Scientist: This site on a nitroreductase domain-containing protein from Bacillota mixes arginines and lysines with greasy side chains and exposed backbone. How does a 65-residue minibinder satisfy all that at once?

The target is: MDYKKMTETRQSCRAFDPVRTPDRAVLTQVLEAARLAPSACNSQPYHFYVAVDGTARAVGAATQSLGMNKFAGDCPAFIVVAEQPYNRSDAVGAKLKDQDYRAADIGLAVSQLVYRAHELGLSTCILGWFDEKTLQALLNTNARVRLIIAIGYARADDALRTKKRKSLEELVTWL

The starting binder is: GELTEEDKEERAKGIKAMRELLKERYGDELSEEDIDEIIKLAFDDNDDFFYMPPEFQEELERRAQ

Predicted starting complex, target first:
């Protein structure tokens, strides 16, 4: 699949096949793409927790408060993205903390993750709504949970939706 | 899947709590139409993802109980 087609056909899945769990081999390929993403000062300020089976049910339930993300209940696997502290205390560390590129670094890694998943025939949905305290307890971590990636195979009724995006003229100034 | 009656009731409570909290915290900055749009974005299944600061989410969950 060429890159243009990938950018046009990747979407946030809303209908997962609940009985087709991605295996560790395919999830490893997806995570390998995320691992190779660039980050500010090569800081790699994230950690990925892979949830399958019963743990996936617990993660999925934690994303459904107030009736949001009910489709996540059918998703057989999740990748929880936790933010890690900068590992430097010197002047470079102070500059990193001041600008704090960790949200951007996570965005770069997660972008590689979801496009590699699409290339491999998987479907994903990035989730920003979840019970963080429940997840931290489940994962035995104090790290901030920033995003959750629902990952699985799309059902046929998850038809391709039109992408609504600003025009290039709105987003781009040529200098 | 389709929402159960229990799911619909939970969403109604969540929508009410979110509207009340948005008005309380941001009523000087947000119109009723702005609040309606935020609620649609939060509960619309067509968007990429929705995010709120954790302390806002915790308060929403408390109010929706």

Colleague: Each substitution in the binder shifts that balance. The structures and binding effects here all come from prediction, not measurement.

Scientist: If the mutant with Leu3 to Ile and Phe43 to Ala were built, would it beat the starting binder?

Colleague: Probably not; it would fall short. Leu3, near the N-terminus, rests against target Lys70, and Phe43, in helix 2, against target Met68. Alanine would leave that methionine less covered, but the mutant cannot be placed reliably, so the cause is uncertain.

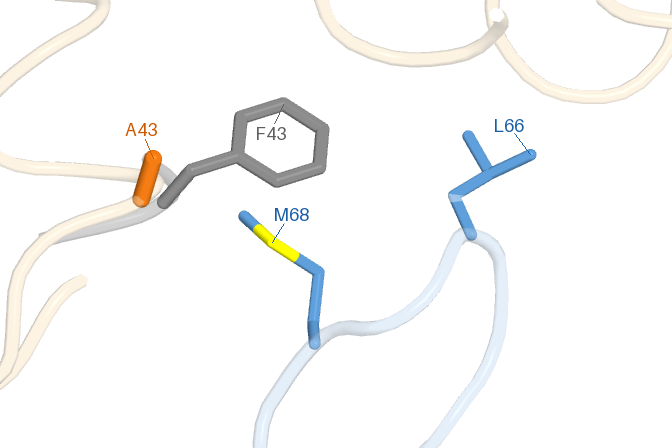
Phe43 to Ala near target Leu66 and Met68, with the old side chain gray, the new one orange and target residues blue. Dashes in these pictures mark polar contacts in a single prediction; the discussion ignores those that don't recur across predictions.

Scientist: What happens to binding with Phe50 to Asp and Gln57 to Lys?

Colleague: It probably deteriorates. Phe50, in the loop after helix 2, lies against target Met68 and Trp129, a poor setting for a charge. Gln57, in helix 3, touches that tryptophan and hydrogen-bonds to target Phe130's backbone. The new arrangement is too uncertain to interpret.

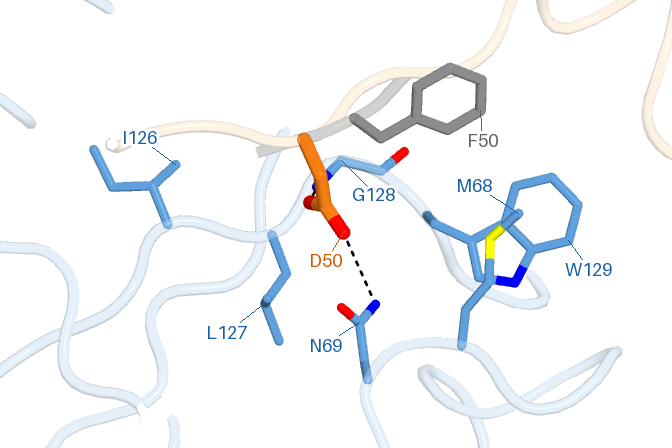
Phe50 to Asp near target Met68, Gly128 and Trp129.

Scientist: Should Asp47 to Glu with Met52 to His be considered a downgrade?

Colleague: No, essentially a lateral move in the predictions. In the same loop, Asp47 only grazes target Arg14, whereas glutamate forms salt bridges with target Arg10 and Lys163. Histidine keeps methionine's contact with target Trp129. Binder Asp48 and Tyr51 lose contacts, perhaps offsetting the gain, and the starting binder stays.

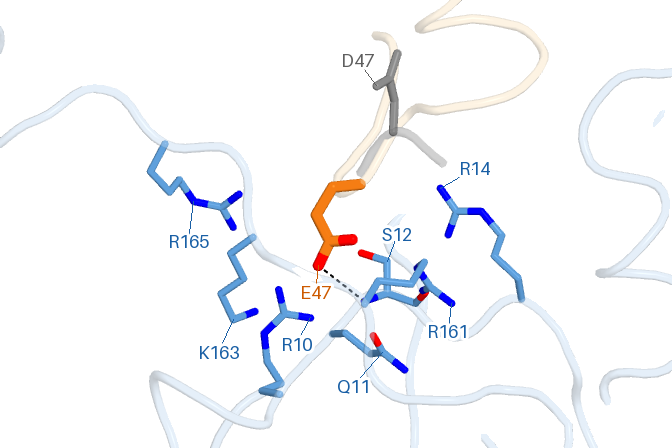
Asp47 to Glu near target Arg10, Ser12 and Lys163.

Scientist: Is Phe43 to Tyr with Asp48 to Tyr a neutral change?

Colleague: No, it is predicted to be strongly beneficial, and this becomes the working design. Tyr43 keeps the ring against target Met68, adds contact with Gly67, and can use its hydroxyl to hydrogen-bond to Leu66's backbone. Tyr48 gives up aspartate's links to target Ser12 and Arg165, while binder Asp47 gains contacts with target Gln11 and Arg165. Neither substitution can claim the credit alone.

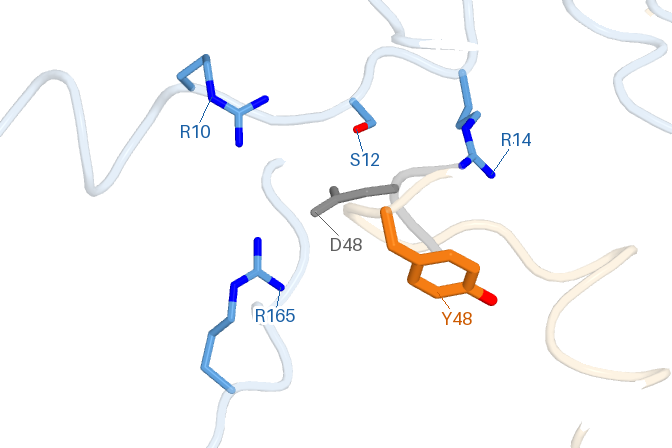
Asp48 to Tyr near target Ser12, Arg14 and Arg165.

Scientist: Would Ala42 to Ser with Glu61 to Lys beat the working design?

Colleague: Probably not; it would fall short. Serine, in helix 2, still touches target Met68, though it is more polar. In helix 3, lysine trades glutamate's hydrogen bond to target Ser65 for a salt bridge with target Asp131, while binder Glu58 loses its bridge to target Lys133. A new charge pair evidently guarantees nothing.

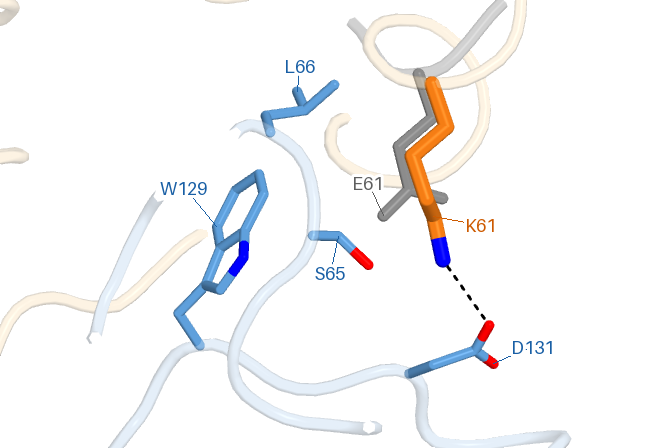
Glu61 to Lys near target Ser65, Leu66 and Asp131.

Scientist: How does binding respond to Leu3 to Phe and Tyr43 to Phe?

Colleague: It probably deteriorates sharply. Phe3 still meets target Lys70. Phe43 keeps target Met68 but loses Gly67 and the hydrogen bond to Leu66. That suggests the hydroxyl matters, although the bulkier residue at position 3 may contribute.

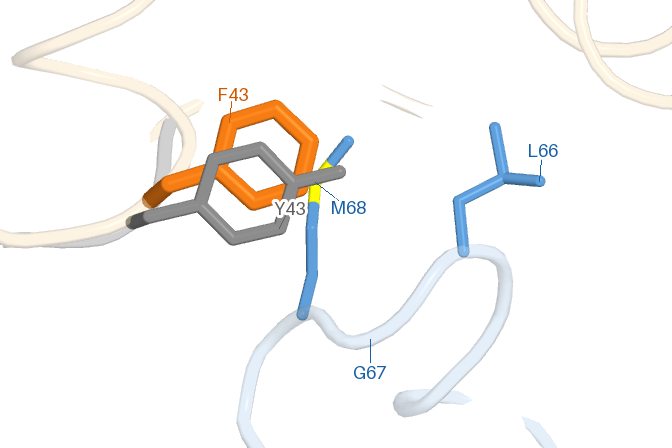
Tyr43 to Phe near target Leu66, Gly67 and Met68.

Scientist: Is Asn46 to Glu with Glu58 to Lys a downgrade?

Colleague: No, a predicted upgrade, and both substitutions enter the working design. In the loop, Glu46 keeps asparagine's backbone hydrogen bond to target Arg14 and adds a salt bridge with target Lys164. In helix 3, Lys58 replaces a bridge to target Lys133 with a like-charge encounter. Glu46 seems the likelier benefit, but it is never tested alone.

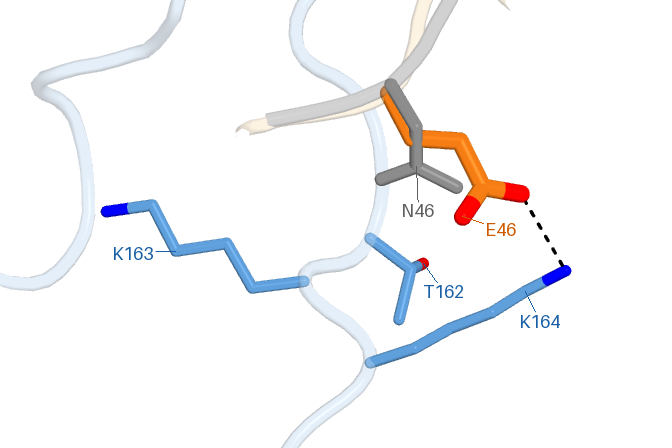
Asn46 to Glu near target Lys163 and Lys164.

Scientist: Is Gly1 to Ser with Tyr51 to Gly neutral for binding?

Colleague: Yes, neutral as modelled, so neither is kept. The N-terminal residue loses its backbone hydrogen bond to target Asp74, and loop position 51 goes from resting against target Gly128 to merely brushing it. Both contacts appear dispensable.

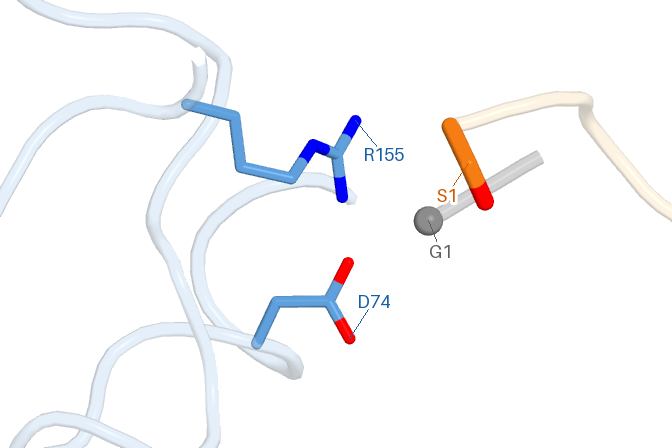
Gly1 to Ser near target Asp74 and Arg155.

Scientist: Would Gly1 to Ser with Leu60 to Ile beat the working design?

Colleague: Probably not; they'd be even, and the working design stands. Ser1 again only skims target Asp74. Leu60, in helix 3, nestles against target Leu66 and Trp129, while isoleucine scarcely reaches Leu66. That packing seems to have some slack.

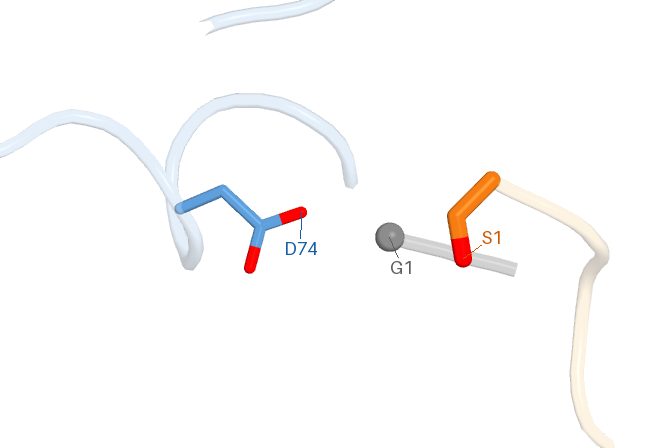
Gly1 to Ser beside target Asp74.

Scientist: What happens with Ala42 to Lys and Pro54 to Ala?

Colleague: Binding probably deteriorates a great deal. Lysine keeps target Met68 and reaches Trp129, but brings bulk and charge to a greasy patch. Binder Tyr43 and Glu10 lose contacts with target Gly67. Pro54 hardly meets the target, and alanine has no lasting contact, though proline may help shape the start of helix 3.

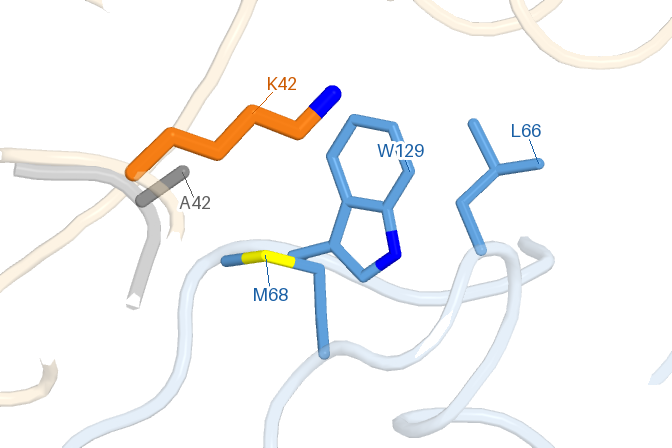
Ala42 to Lys near target Met68 and Trp129.

Scientist: Should we count Phe49 to Tyr with Phe50 to Lys as a downgrade?

Colleague: Yes, a large predicted downgrade. Phe49, in the loop, sits against target Ile126, Leu127 and Leu147; tyrosine adds a hydroxyl and loses Leu127. Lys50 still pairs with the target's backbone, but abandons target Met68 and Trp129 and approaches the like charge of Arg14. Backbone pairing apparently cannot make up for lost hydrophobic contact.

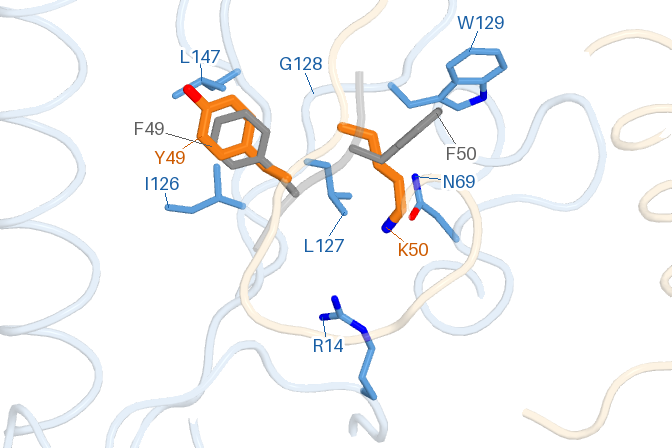
Phe50 to Lys and Phe49 to Tyr near target Arg14, Leu127 and Trp129.

Scientist: Is Asp45 to Leu with Tyr51 to Gln a neutral change?

Colleague: No, it is expected to be very detrimental. In the loop, Asp45 lies along target Arg14 and makes a backbone hydrogen bond to Arg161; leucine has only a backbone bond to Arg14. Gln51 gains hydrogen bonds to target Gly128, Val145 and Arg146. Since glycine is tolerated at 51, I suspect the loss of an acid among arginines, though glutamine may also shift the loop.

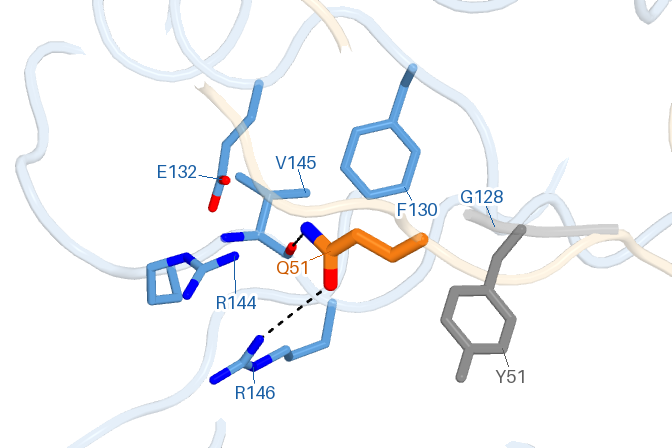
Tyr51 to Gln near target Gly128, Val145 and Arg146.

Scientist: Would a mutant with Arg11 to Tyr and Phe49 to Glu outdo the working design?

Colleague: Probably not; it would fall far short. Arg11, in helix 1, hydrogen-bonds to the backbone of target Gly67, and glutamate would put a charge on Phe49's hydrophobic patch. Either could hurt, but no dependable structure emerges to show which.

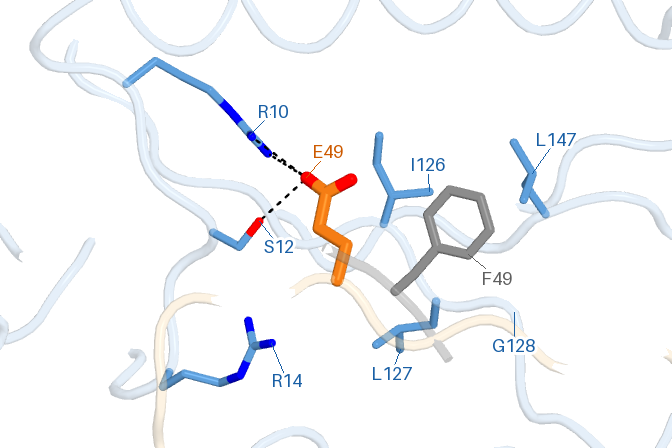
Phe49 to Glu near target Ile126, Leu127 and Leu147.

Scientist: What do Asp47 to Glu and Phe49 to Met do to binding?

Colleague: It probably deteriorates severely. Asp47 now bridges target Arg10 and Arg165, hydrogen-bonds to Ser12, and touches Gln11 and Lys163. Glutamate keeps the bridges but loses much of the rest. Methionine meets the same partners as Phe49, without a rigid ring. Glu47 is tolerated in the starting binder, so either this loop has become more selective or the ring matters.

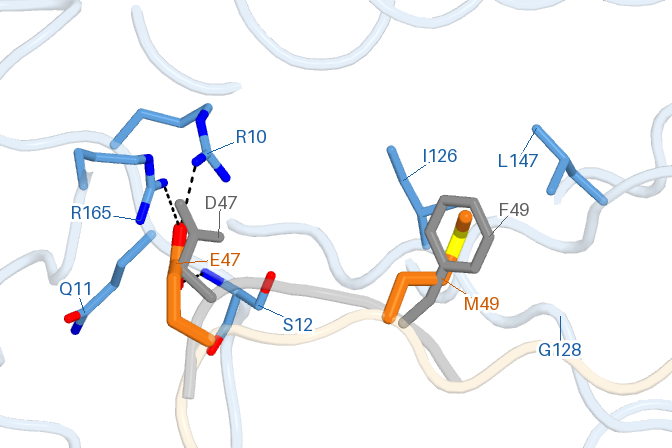
Asp47 to Glu and Phe49 to Met near target Arg10, Arg165, Ile126 and Leu147.

Scientist: Is Glu10 to Leu with Asp45 to Thr a downgrade?

Colleague: Yes, a predicted downgrade. Glu10, in helix 1, hydrogen-bonds to the backbone of target Leu66 and Gly67 and bridges to Lys70. Leucine keeps only the packing. Thr45 stays against target Arg14 but loses Arg161. Both remove an acid near positive charges, which may explain the result.

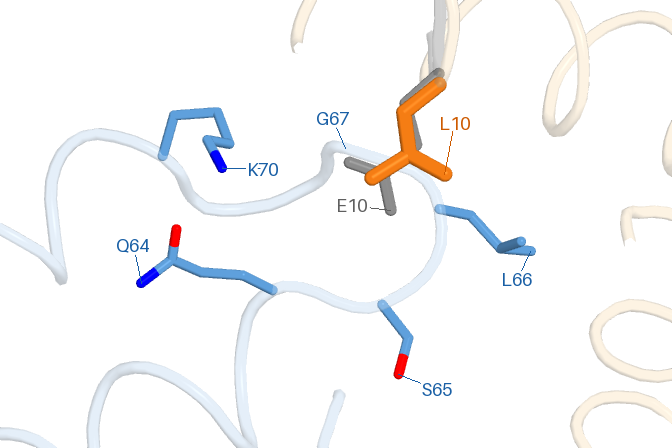
Glu10 to Leu near target Leu66, Gly67 and Lys70.

Scientist: Is Tyr43 to Glu with Asp45 to Tyr neutral?

Colleague: No, the prediction is strongly detrimental. Glu43 holds none of tyrosine's contacts with target Leu66, Gly67 and Met68. Tyr45 lies against target Arg14 and Phe71 but loses Arg161. A ring gained there apparently does not repay those losses.

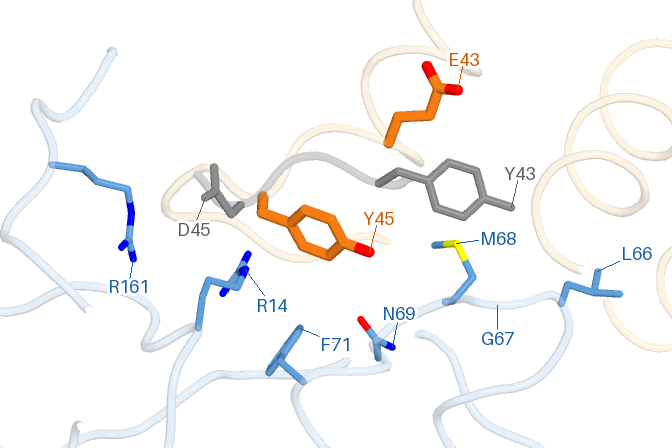
Asp45 to Tyr and Tyr43 to Glu near target Arg14, Met68 and Phe71.

Scientist: Would Asp47 to Tyr with Tyr48 to Glu beat the working design?

Colleague: Probably not; it would trail badly. Tyr47 replaces aspartate's network with a backbone bond to target Arg14. Glu48 takes over target Arg10, Ser12 and Arg165, while binder Asp45 and Glu46 lose backbone bonds. Moving the acid along by one residue seems to misalign the loop.

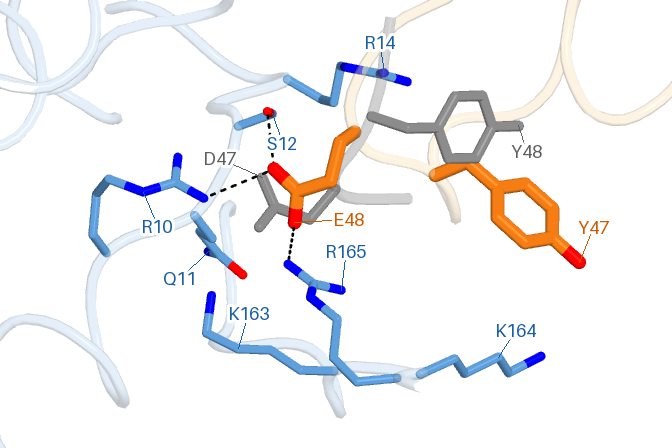
Asp47 to Tyr and Tyr48 to Glu near target Arg10, Arg14 and Arg165.

Scientist: What happens to binding with Glu10 to Thr and Tyr43 to Leu?

Colleague: It probably deteriorates steeply. Threonine retains only contact with target Leu66, and leucine only with target Met68. Both give up hydrogen bonds to the target's backbone, suggesting that packing alone is insufficient on this stretch.

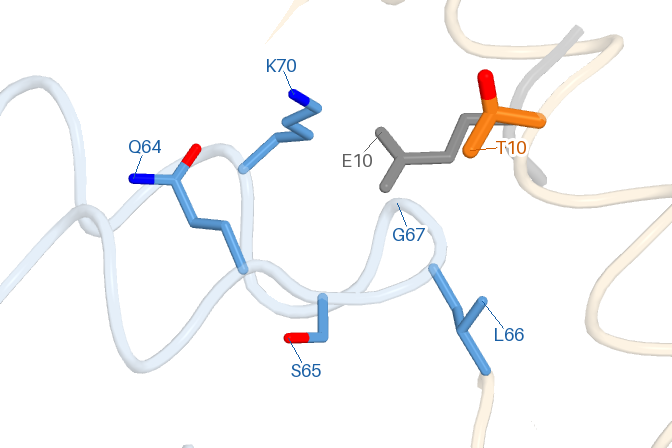
Glu10 to Thr near target Leu66, Gly67 and Lys70.

Scientist: Should Gly1 to Ser with Phe50 to Pro be considered a downgrade?

Colleague: Yes, a major downgrade as modelled. Ser1 hydrogen-bonds to target Asp74 and is tolerated in other mutants, so proline is the likely cause. It lacks both the aromatic ring and a backbone NH, and the packing against target Met68 and backbone bond to Trp129 disappear.

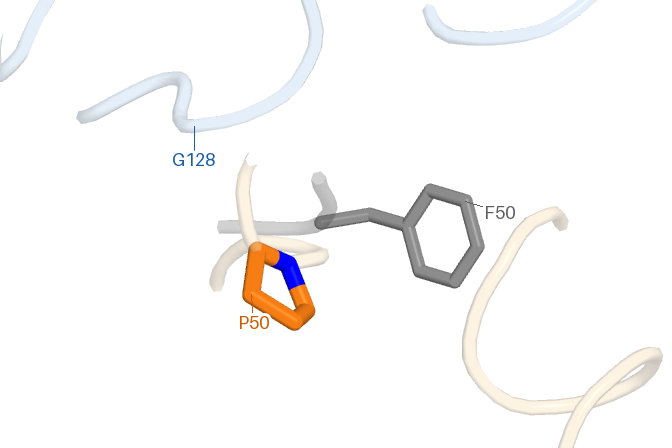
Phe50 to Pro near target Gly128, with the old binder laid onto the new pose.

Scientist: Which design comes out best overall?

Colleague: The one carrying Phe43 to Tyr, Asn46 to Glu, Asp48 to Tyr and Glu58 to Lys. It is predicted to bind far better than the start, with a confidently modelled interface.

Its sequence is: GELTEEDKEERAKGIKAMRELLKERYGDELSEEDIDEIIKLAYDDEDYFFYMPPEFQKELERRAQ

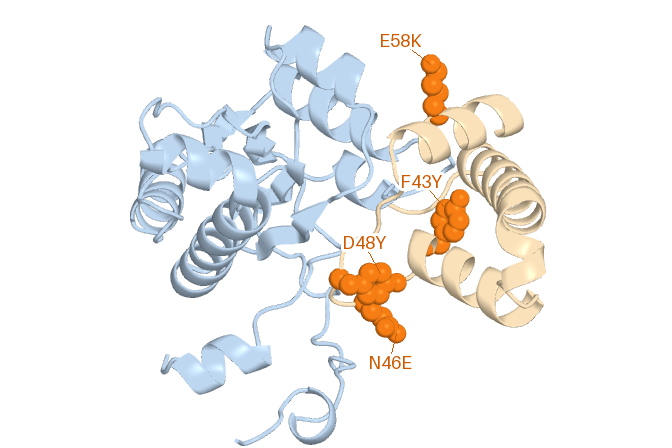
The whole final complex, with the target pale blue, the binder pale orange and side chains that differ from the start as orange spheres.

Scientist: So what does this target want from a binder?

Colleague: Substitutions come in pairs here, so single assignments are inferences. The predictions favor an acidic loop, with Asp45, Glu46 and Asp47 facing the target's arginines and lysines, followed by Tyr48 rather than another acid. They favor phenylalanines at 49 and 50 against target Ile126, Leu127, Leu147, Met68 and Trp129. Along target Leu66 to Lys70, they favor side chains that both pack and hydrogen-bond to backbone, namely Tyr43 and Glu10, with a small nonpolar residue at 42. Positions 1, 52 and 60 tolerate the changes tried, and 51 accepts glycine. They disfavor charges on the hydrophobic patches, proline at 50, removing the hydroxyl at 43, and displacing the acid from 47.